Minibinder variants against a bacterial YDG domain-containing protein

A tryptophan marks the binding site on this target, a bacterial YDG domain-containing protein. It lies among strands that also present a tyrosine, a methionine and an arginine, with a loop and a helical stretch completing the surface.

Target sequence: MHNVKRFPLSLKNLKPNDLLPWHLVKEVHKVRHGIYQKKGKLISLLTDFGEISPCYPDKKGDKGEVIFYTGAGRRGNQKLDCFNQALLNAIKSGHAVPLFRKIRIGCWQFLGFWRVVDGRYVFDENQNRMIWQFKLVKVDNPF

Starting binder, 88 residues: MSDIYRAEINMDVAKDSVESVARKAREAIEEAGRAGAKRIEIKLPVKLPDGEPTAPTLELPVGKPEQRVSALEHVAAVASQLKELLGQ

Computed backbone of the complex, before any changes:
């Protein structure tokens, strides 16, 4: 079996809006789930702004410097599971994480670095369920 | 706006029971109902053993009696989940 050699993706070399194949994104975002965390620490996020997964209706804020990110849980009232707890923990720690947007199969857009500043548990009338909603703000220089 | 009743309920994860948080939530939800509010906004500052609290906000419909019952259940569930995760 032939193995393809890969080089680690350097976050310091990415510019906002760079387009990436999945195999490079997954060097940073090492899970298929939209929320990557280890031991309660948020590491990175994926979004499609609800275009492919309407159960996660992530939204851009009015001024373009804010994203309202939907917590984990495809169906039913979302819970404070390990994914949602990692987002909630990130409010206190204040650290920034990379965010990647799926444009199409195999094509991802780097949206820059974002920190979580607020968490709300709200009723989503469109889905008739409670969701976690996290406010993300852009961080221009995380290094 | 008169449609939103705002409350703040503190939770010390080490000291407070889910039942004590739920009791305070019931009082706030019932008052919201008496005031004719359609939604309640509960700020829940959580004191953790390791320092500064995090303060999620719960936004819950309360305009109908069945919604007030559900709202209380949601608050209790979040409080229980916070104790379970932080008690690990």
């Amino acid at each position: 079996m032939h193995n393809v050699k890969r080089f680690p993706l350097s976050l310091k070399n990415l510019k906002p809006n760079d387009l990436l194949p999945w195999h490079l994104v997954k060097e940073v975002h090492k899970v298929r789930h939209g929320i990557y965390q280890k031991k309660g620490k948020l590491i990175s996020l994926l979004t499609d702004f609800g275009e492919i997964s309407p159960c996660y209706p992530d939204k851009k804020g009015d001024k373009g410097e804010v994203i309202f990110y939907t917590g984990a849980g495809r169906r039913g009232n979302q819970k404070l599971d390990c994914f949602n707890q990692a987002l909630l923990n990130a409010i206190k720690s204040g650290h920034a994480v990379p965010l990647f947007r799926k444009i199409r199969i195999g094509c991802w857009q780097f949206l820059g670095f974002w920190r979580v500043v607020d968490g709300r548990y709200v009723f989503d009338e469109n889905q008739n369920r409670m969701i976690w909603q996290f406010k993300l703000v852009k961080v221009d220089n995380p290094f | 706006m008169s449609d939103i009743y705002r409350a703040e309920i503190n939770m010390d994860v080490a000291k407070d029971s889910v039942e004590s948080v739920a009791r305070k939530a019931r009082e706030a939800i019932e008052e919201a109902g008496r005031a004719g509010a359609k939604r309640i906004e509960i700020k829940l500052p959580v004191k953790l053993p390791d320092g500064e609290p995090t303060a999620p906000t719960l936004e819950l419909p309360v305009g109908k009696p069945e919604q007030r019952v559900s709202a209380l259940e949601h608050v209790a569930a979040v409080a229980s989940q916070l104790k379970e995760l932080l008690g690990q």

All structures and changes in binding described here are computed, not measured, and may be mistaken.

In the starting model, the binder's fifth strand pairs with a target strand, Thr57 and Glu59 making backbone hydrogen bonds in the stretch from target Gly119 to Tyr121. The binder's second helix runs from target Met130 across Tyr121 and Trp132 to Leu80. Mutations are always in the binder, and each variant is compared with the template, the best design so far.

1. Valine in place of His74 is predicted to bind much more weakly. This second-helix position keeps its contact with target Met130 and adds target Tyr121, but binder Val78 loses target Trp132. A short, branched side chain may sit poorly in the helix and disturb nearby packing.

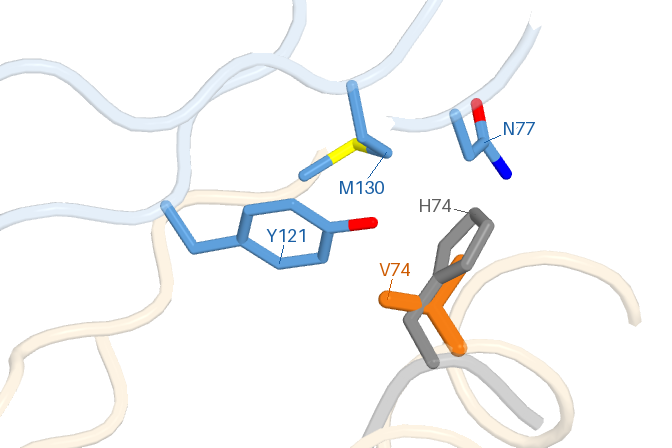
Valine in place of His74 beside target Asn77, Tyr121 and Met130, with the old side chain gray, the new one orange and target residues blue. Each close-up shows one of several predicted models, with close polar atoms joined by dashes; some don't hold up in repeat predictions, and the text doesn't count them.

2. With isoleucine in place of Glu59, predicted binding is about the same, and the template stays. Target Arg120 loses its salt bridges to binder positions 59 and 41, but isoleucine still lies against target Arg120 and Val122 and keeps the backbone bond to target Tyr121. Strand pairing and packing may matter more here than charge.

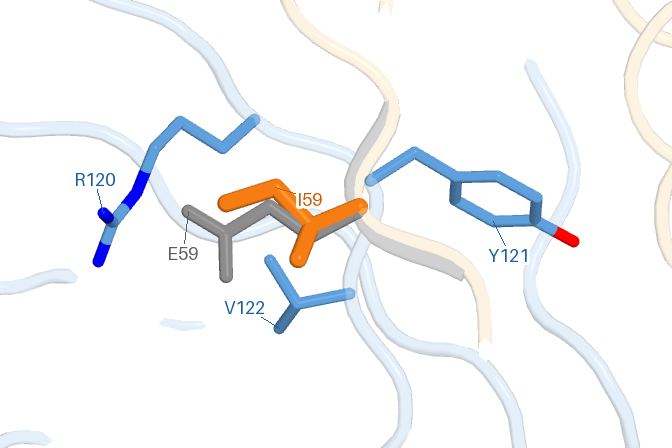
Isoleucine in place of Glu59, with target Arg120, Tyr121 and Val122.

3. Alanine in place of Val78 gives a variant predicted to bind much more weakly. Valine reaches from the helix to both target Tyr121 and Trp132, whereas alanine reaches only the tyrosine. A lone methyl group probably leaves this aromatic surface poorly covered.

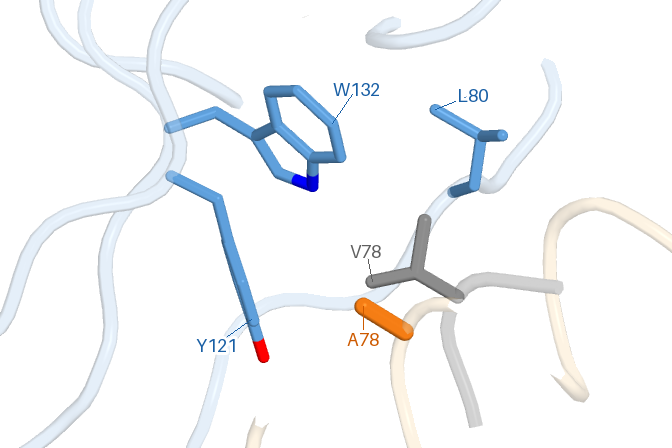
Alanine in place of Val78, with target Leu80, Tyr121 and Trp132.

4. Serine in place of Ala55, leucine in place of Pro56 and leucine in place of Gln81 make a variant predicted to bind much more weakly. It cannot be placed reliably on the target. In the template, loop residue Pro56 rests on target Trp132 and Gln81 hydrogen-bonds to the backbone of target Leu80, so changing either could be costly.

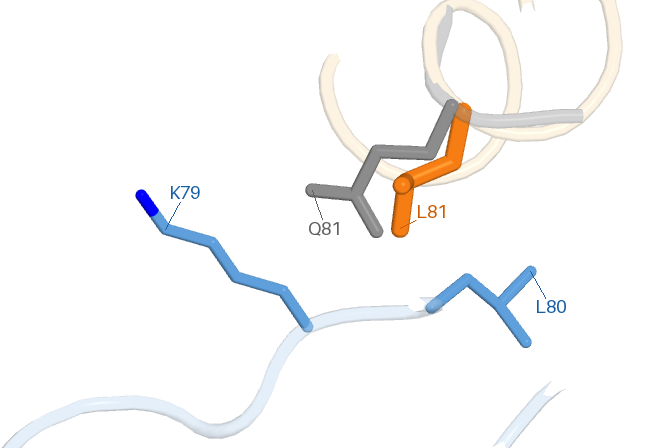
Leucine in place of Gln81, overlaid on the template's pose near target Lys79 and Leu80.

5. With glutamate in place of Thr57, the binder is predicted to bind much more weakly. The strand's backbone bonds survive and a salt bridge to target Arg120 forms, but the new carboxylate sits close to target Asp118. Repulsion between the two acids plausibly outweighs the gain.

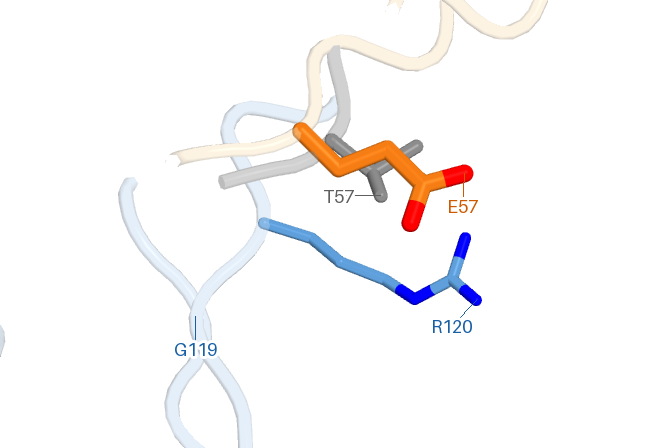
Glutamate in place of Thr57, with target Gly119 and Arg120.

6. A variant carrying asparagine in place of Pro56, tryptophan in place of Thr57 and valine in place of Leu82 is predicted to bind much more weakly. The original residues lie against target Trp132, Arg120 and Leu80, respectively. The new complex is too uncertain to show which of these contacts suffers.

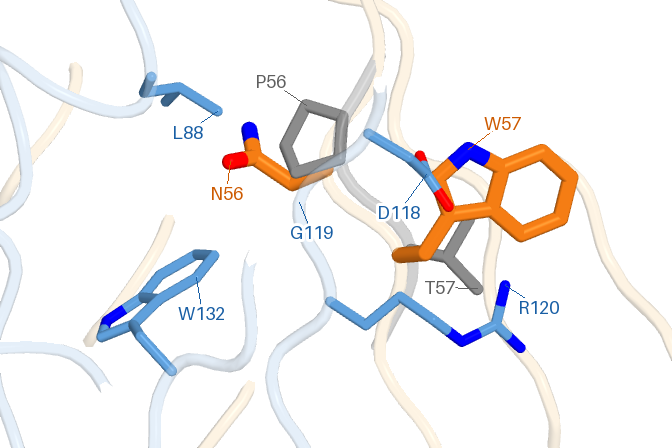
Tryptophan in place of Thr57 and asparagine in place of Pro56, overlaid on the template's pose near target Asp118, Arg120 and Trp132.

7. Glutamine in place of Leu60 is predicted to bind more weakly. Both side chains reach target Met130 from the fifth strand. Hydrogen bonds appear elsewhere, while binder Glu59 loses touch with target Val122. A polar amide is probably a poorer partner than leucine for the nonpolar methionine.

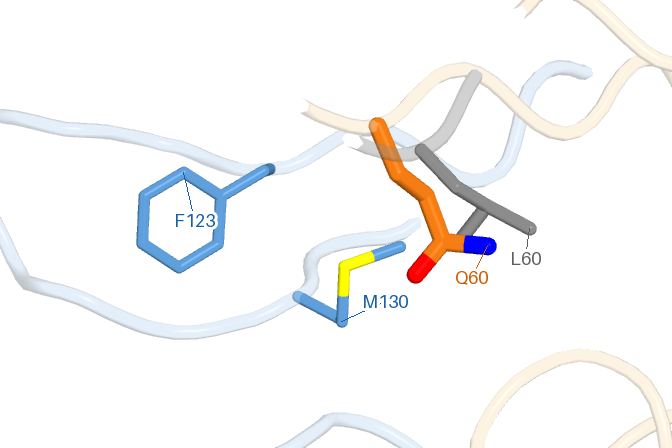
Glutamine in place of Leu60, with target Phe123 and Met130.

8. With aspartate in place of Glu52, isoleucine in place of Thr54 and alanine in place of Leu85, the design is predicted to bind much more tightly and becomes the template. On the fourth strand, threonine only grazes target Leu88, whereas isoleucine settles against both target Leu88 and Lys92. The shorter Asp52 and Ala85 make less contact with target Lys92 and Gln85, respectively. Added hydrophobic packing is a plausible explanation, but no mutation is tested alone.

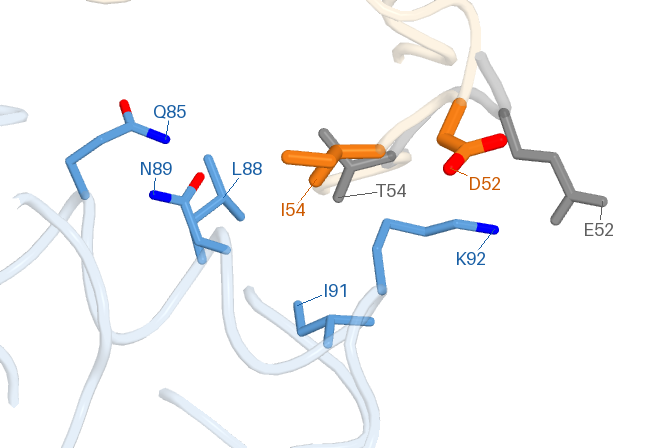
Isoleucine in place of Thr54 and aspartate in place of Glu52, with target residues including Leu88 and Lys92.

9. Tyrosine in place of Leu86 is predicted to bind more tightly, and it is carried forward. From the second helix, leucine scarcely reaches target Asn89, while tyrosine lies against it and forms a hydrogen bond. A long ring with a polar tip seems well matched to this amide.

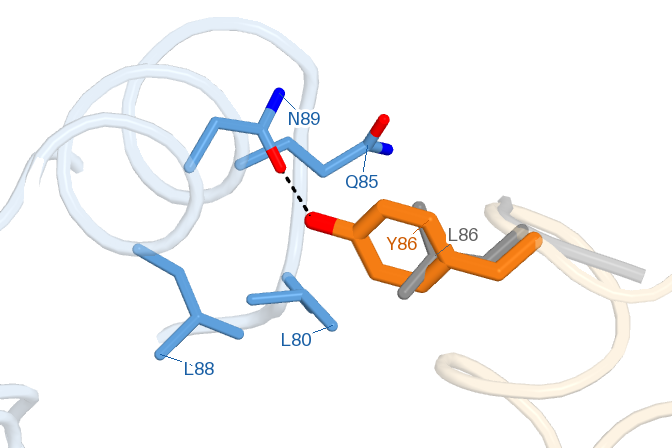
Tyrosine in place of Leu86, with target Leu80, Gln85, Leu88 and Asn89.

10. Glutamine in place of His74 leaves predicted binding essentially unchanged, so histidine stays. Glutamine keeps the contact with target Met130 and adds a hydrogen bond to target Asn77. Together with the valine result, this suggests that a longer, polar side chain suits the position.

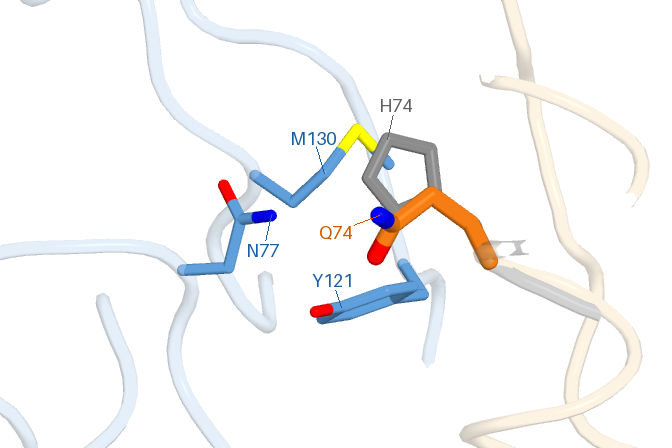
Glutamine in place of His74, with target Asn77, Tyr121 and Met130.

11. Glutamine in place of Asp50, tyrosine in place of Ile54 and tyrosine in place of Thr57 yield a design predicted to bind much more weakly. Target Lys92 loses both its salt bridge to binder position 50 and its packing with position 54, and binder Tyr86 no longer rests against target Asn89. Tyr57 preserves the strand pairing. The losses along the target helix may be responsible, though the mutations cannot be separated.

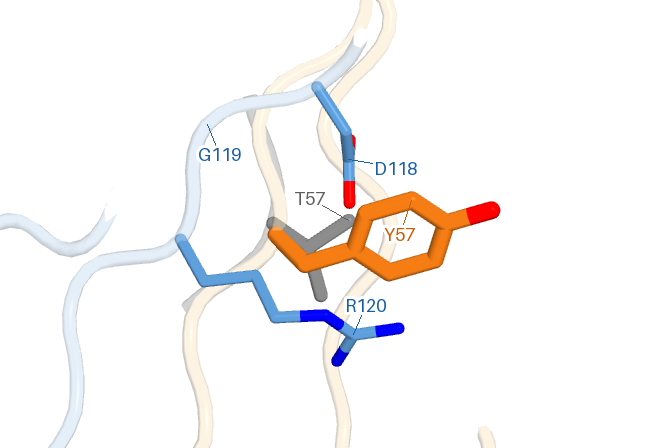
Tyrosine in place of Thr57, with target Asp118, Gly119 and Arg120.

12. Given aspartate in place of Leu48, lysine in place of Thr57 and tryptophan in place of Leu58, the binder is predicted to bind much more weakly. No dependable model of the complex emerges. The two leucines hardly touch the target in the template, so charge or bulk there might instead upset the binder's own fold.

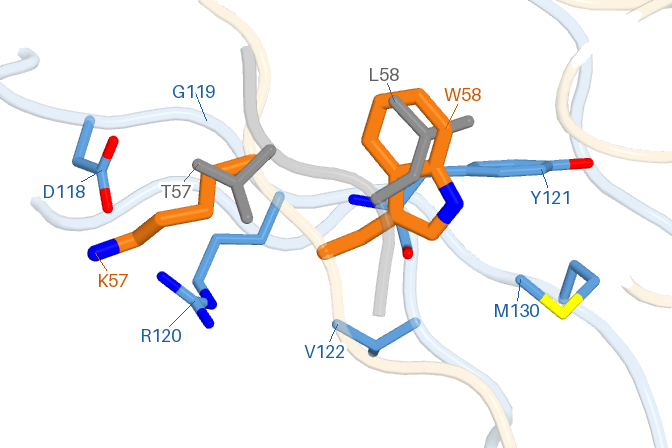
Lysine in place of Thr57 and tryptophan in place of Leu58, overlaid on the template's pose near target Asp118 through Val122 and Met130.

13. The combination of asparagine in place of Glu41, leucine in place of Ile54 and lysine in place of Leu82 is predicted to bind much more weakly. Its position on the target is uncertain. It removes an acidic partner of target Arg120 and puts a charge where the template meets the nonpolar target Leu80, and either could contribute.

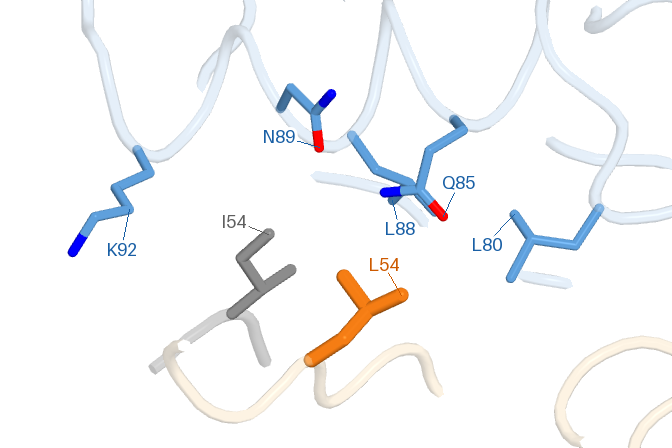
Leucine in place of Ile54, with target residues including Leu88 and Lys92.

14. With serine in place of Tyr86, the variant is predicted to bind more weakly. Both the hydrogen bond and the packing with target Asn89 disappear. A hydroxyl apparently helps only on a side chain long enough to deliver it.

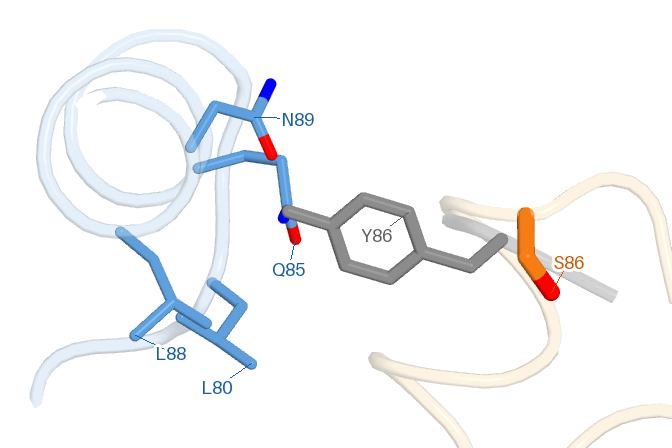
Serine in place of Tyr86, with target Leu80, Gln85, Leu88 and Asn89.

15. Isoleucine in place of Leu58, methionine in place of Leu60 and leucine in place of Gln81 produce a variant predicted to bind much more weakly. Position 58 stays marginal and Met60 still meets target Met130. Leu81 touches target Lys79 and Leu80 but cannot hydrogen-bond to that loop's backbone. This loss is one possible cause, though contacts also shift elsewhere.

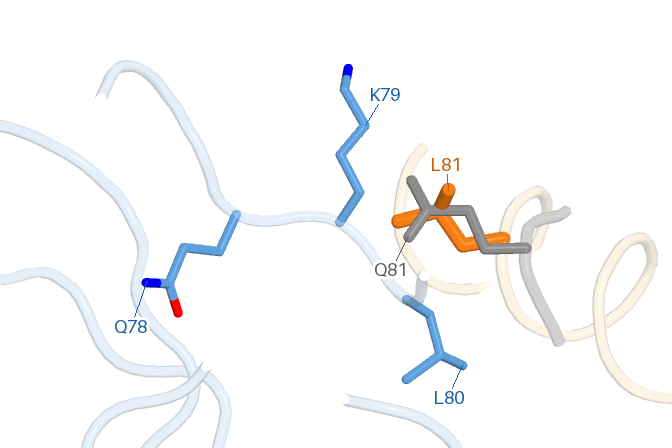
Leucine in place of Gln81, with target Gln78, Lys79 and Leu80.

16. A design with phenylalanine in place of Leu60, valine in place of Leu82 and serine in place of Ala85 is predicted to bind more weakly. Phe60 keeps contact with target Met130 and Ser85 gains a hydrogen bond to target Gln85, but Val82 only brushes target Leu80. The lost packing may outweigh the new bond, although no mutation is isolated.

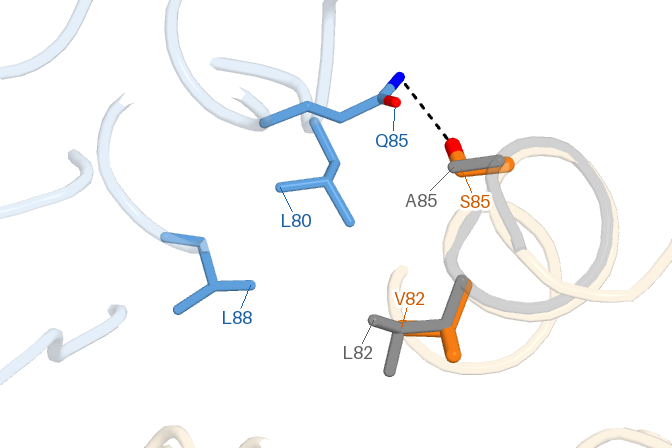
Serine in place of Ala85 and valine in place of Leu82, with target Leu80, Gln85 and Leu88.

The best design overall is variant 9, which carries Asp52, Ile54, Ala85 and Tyr86 and is predicted to bind much more tightly than the start, with a confidently modelled interface.

Final sequence: MSDIYRAEINMDVAKDSVESVARKAREAIEEAGRAGAKRIEIKLPVKLPDGDPIAPTLELPVGKPEQRVSALEHVAAVASQLKEAYGQ

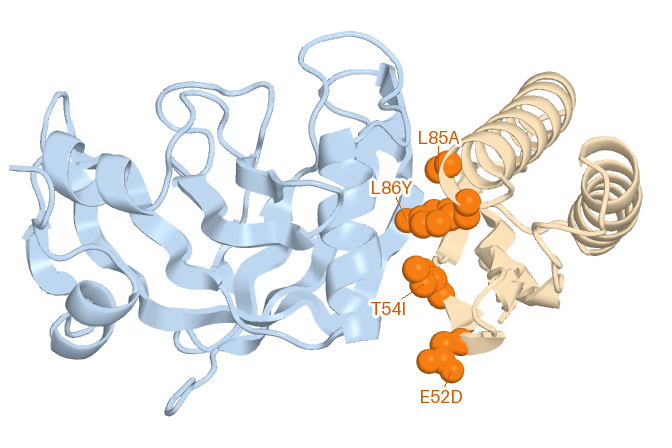
The final complex, with the target pale blue, the binder pale orange and side chains that differ from the start as orange spheres.

The predictions favor a binder that pairs its backbone with target Gly119 and Tyr121 through positions 57 and 59. Threonine suits 57, while 59 accepts glutamate or isoleucine. Around this pairing they favor nonpolar cover, with binder Pro56 on target Trp132, Leu60 on target Met130, Val78 on target Tyr121 and Leu82 on target Leu80. Histidine or glutamine serves at binder position 74, and Tyr86 has the reach to bond with target Asn89.

The favored design also sets Ile54 against target Leu88 and Lys92, pairs Asp50 with that lysine and bonds Gln81 to the backbone of target Leu80. Support for these three, as for Pro56 and Leu82, comes only from combined mutations. The predictions argue most directly against an acid at binder position 57 near target Asp118, valine at 74, a polar amide at 60, and small side chains at 78 or 86.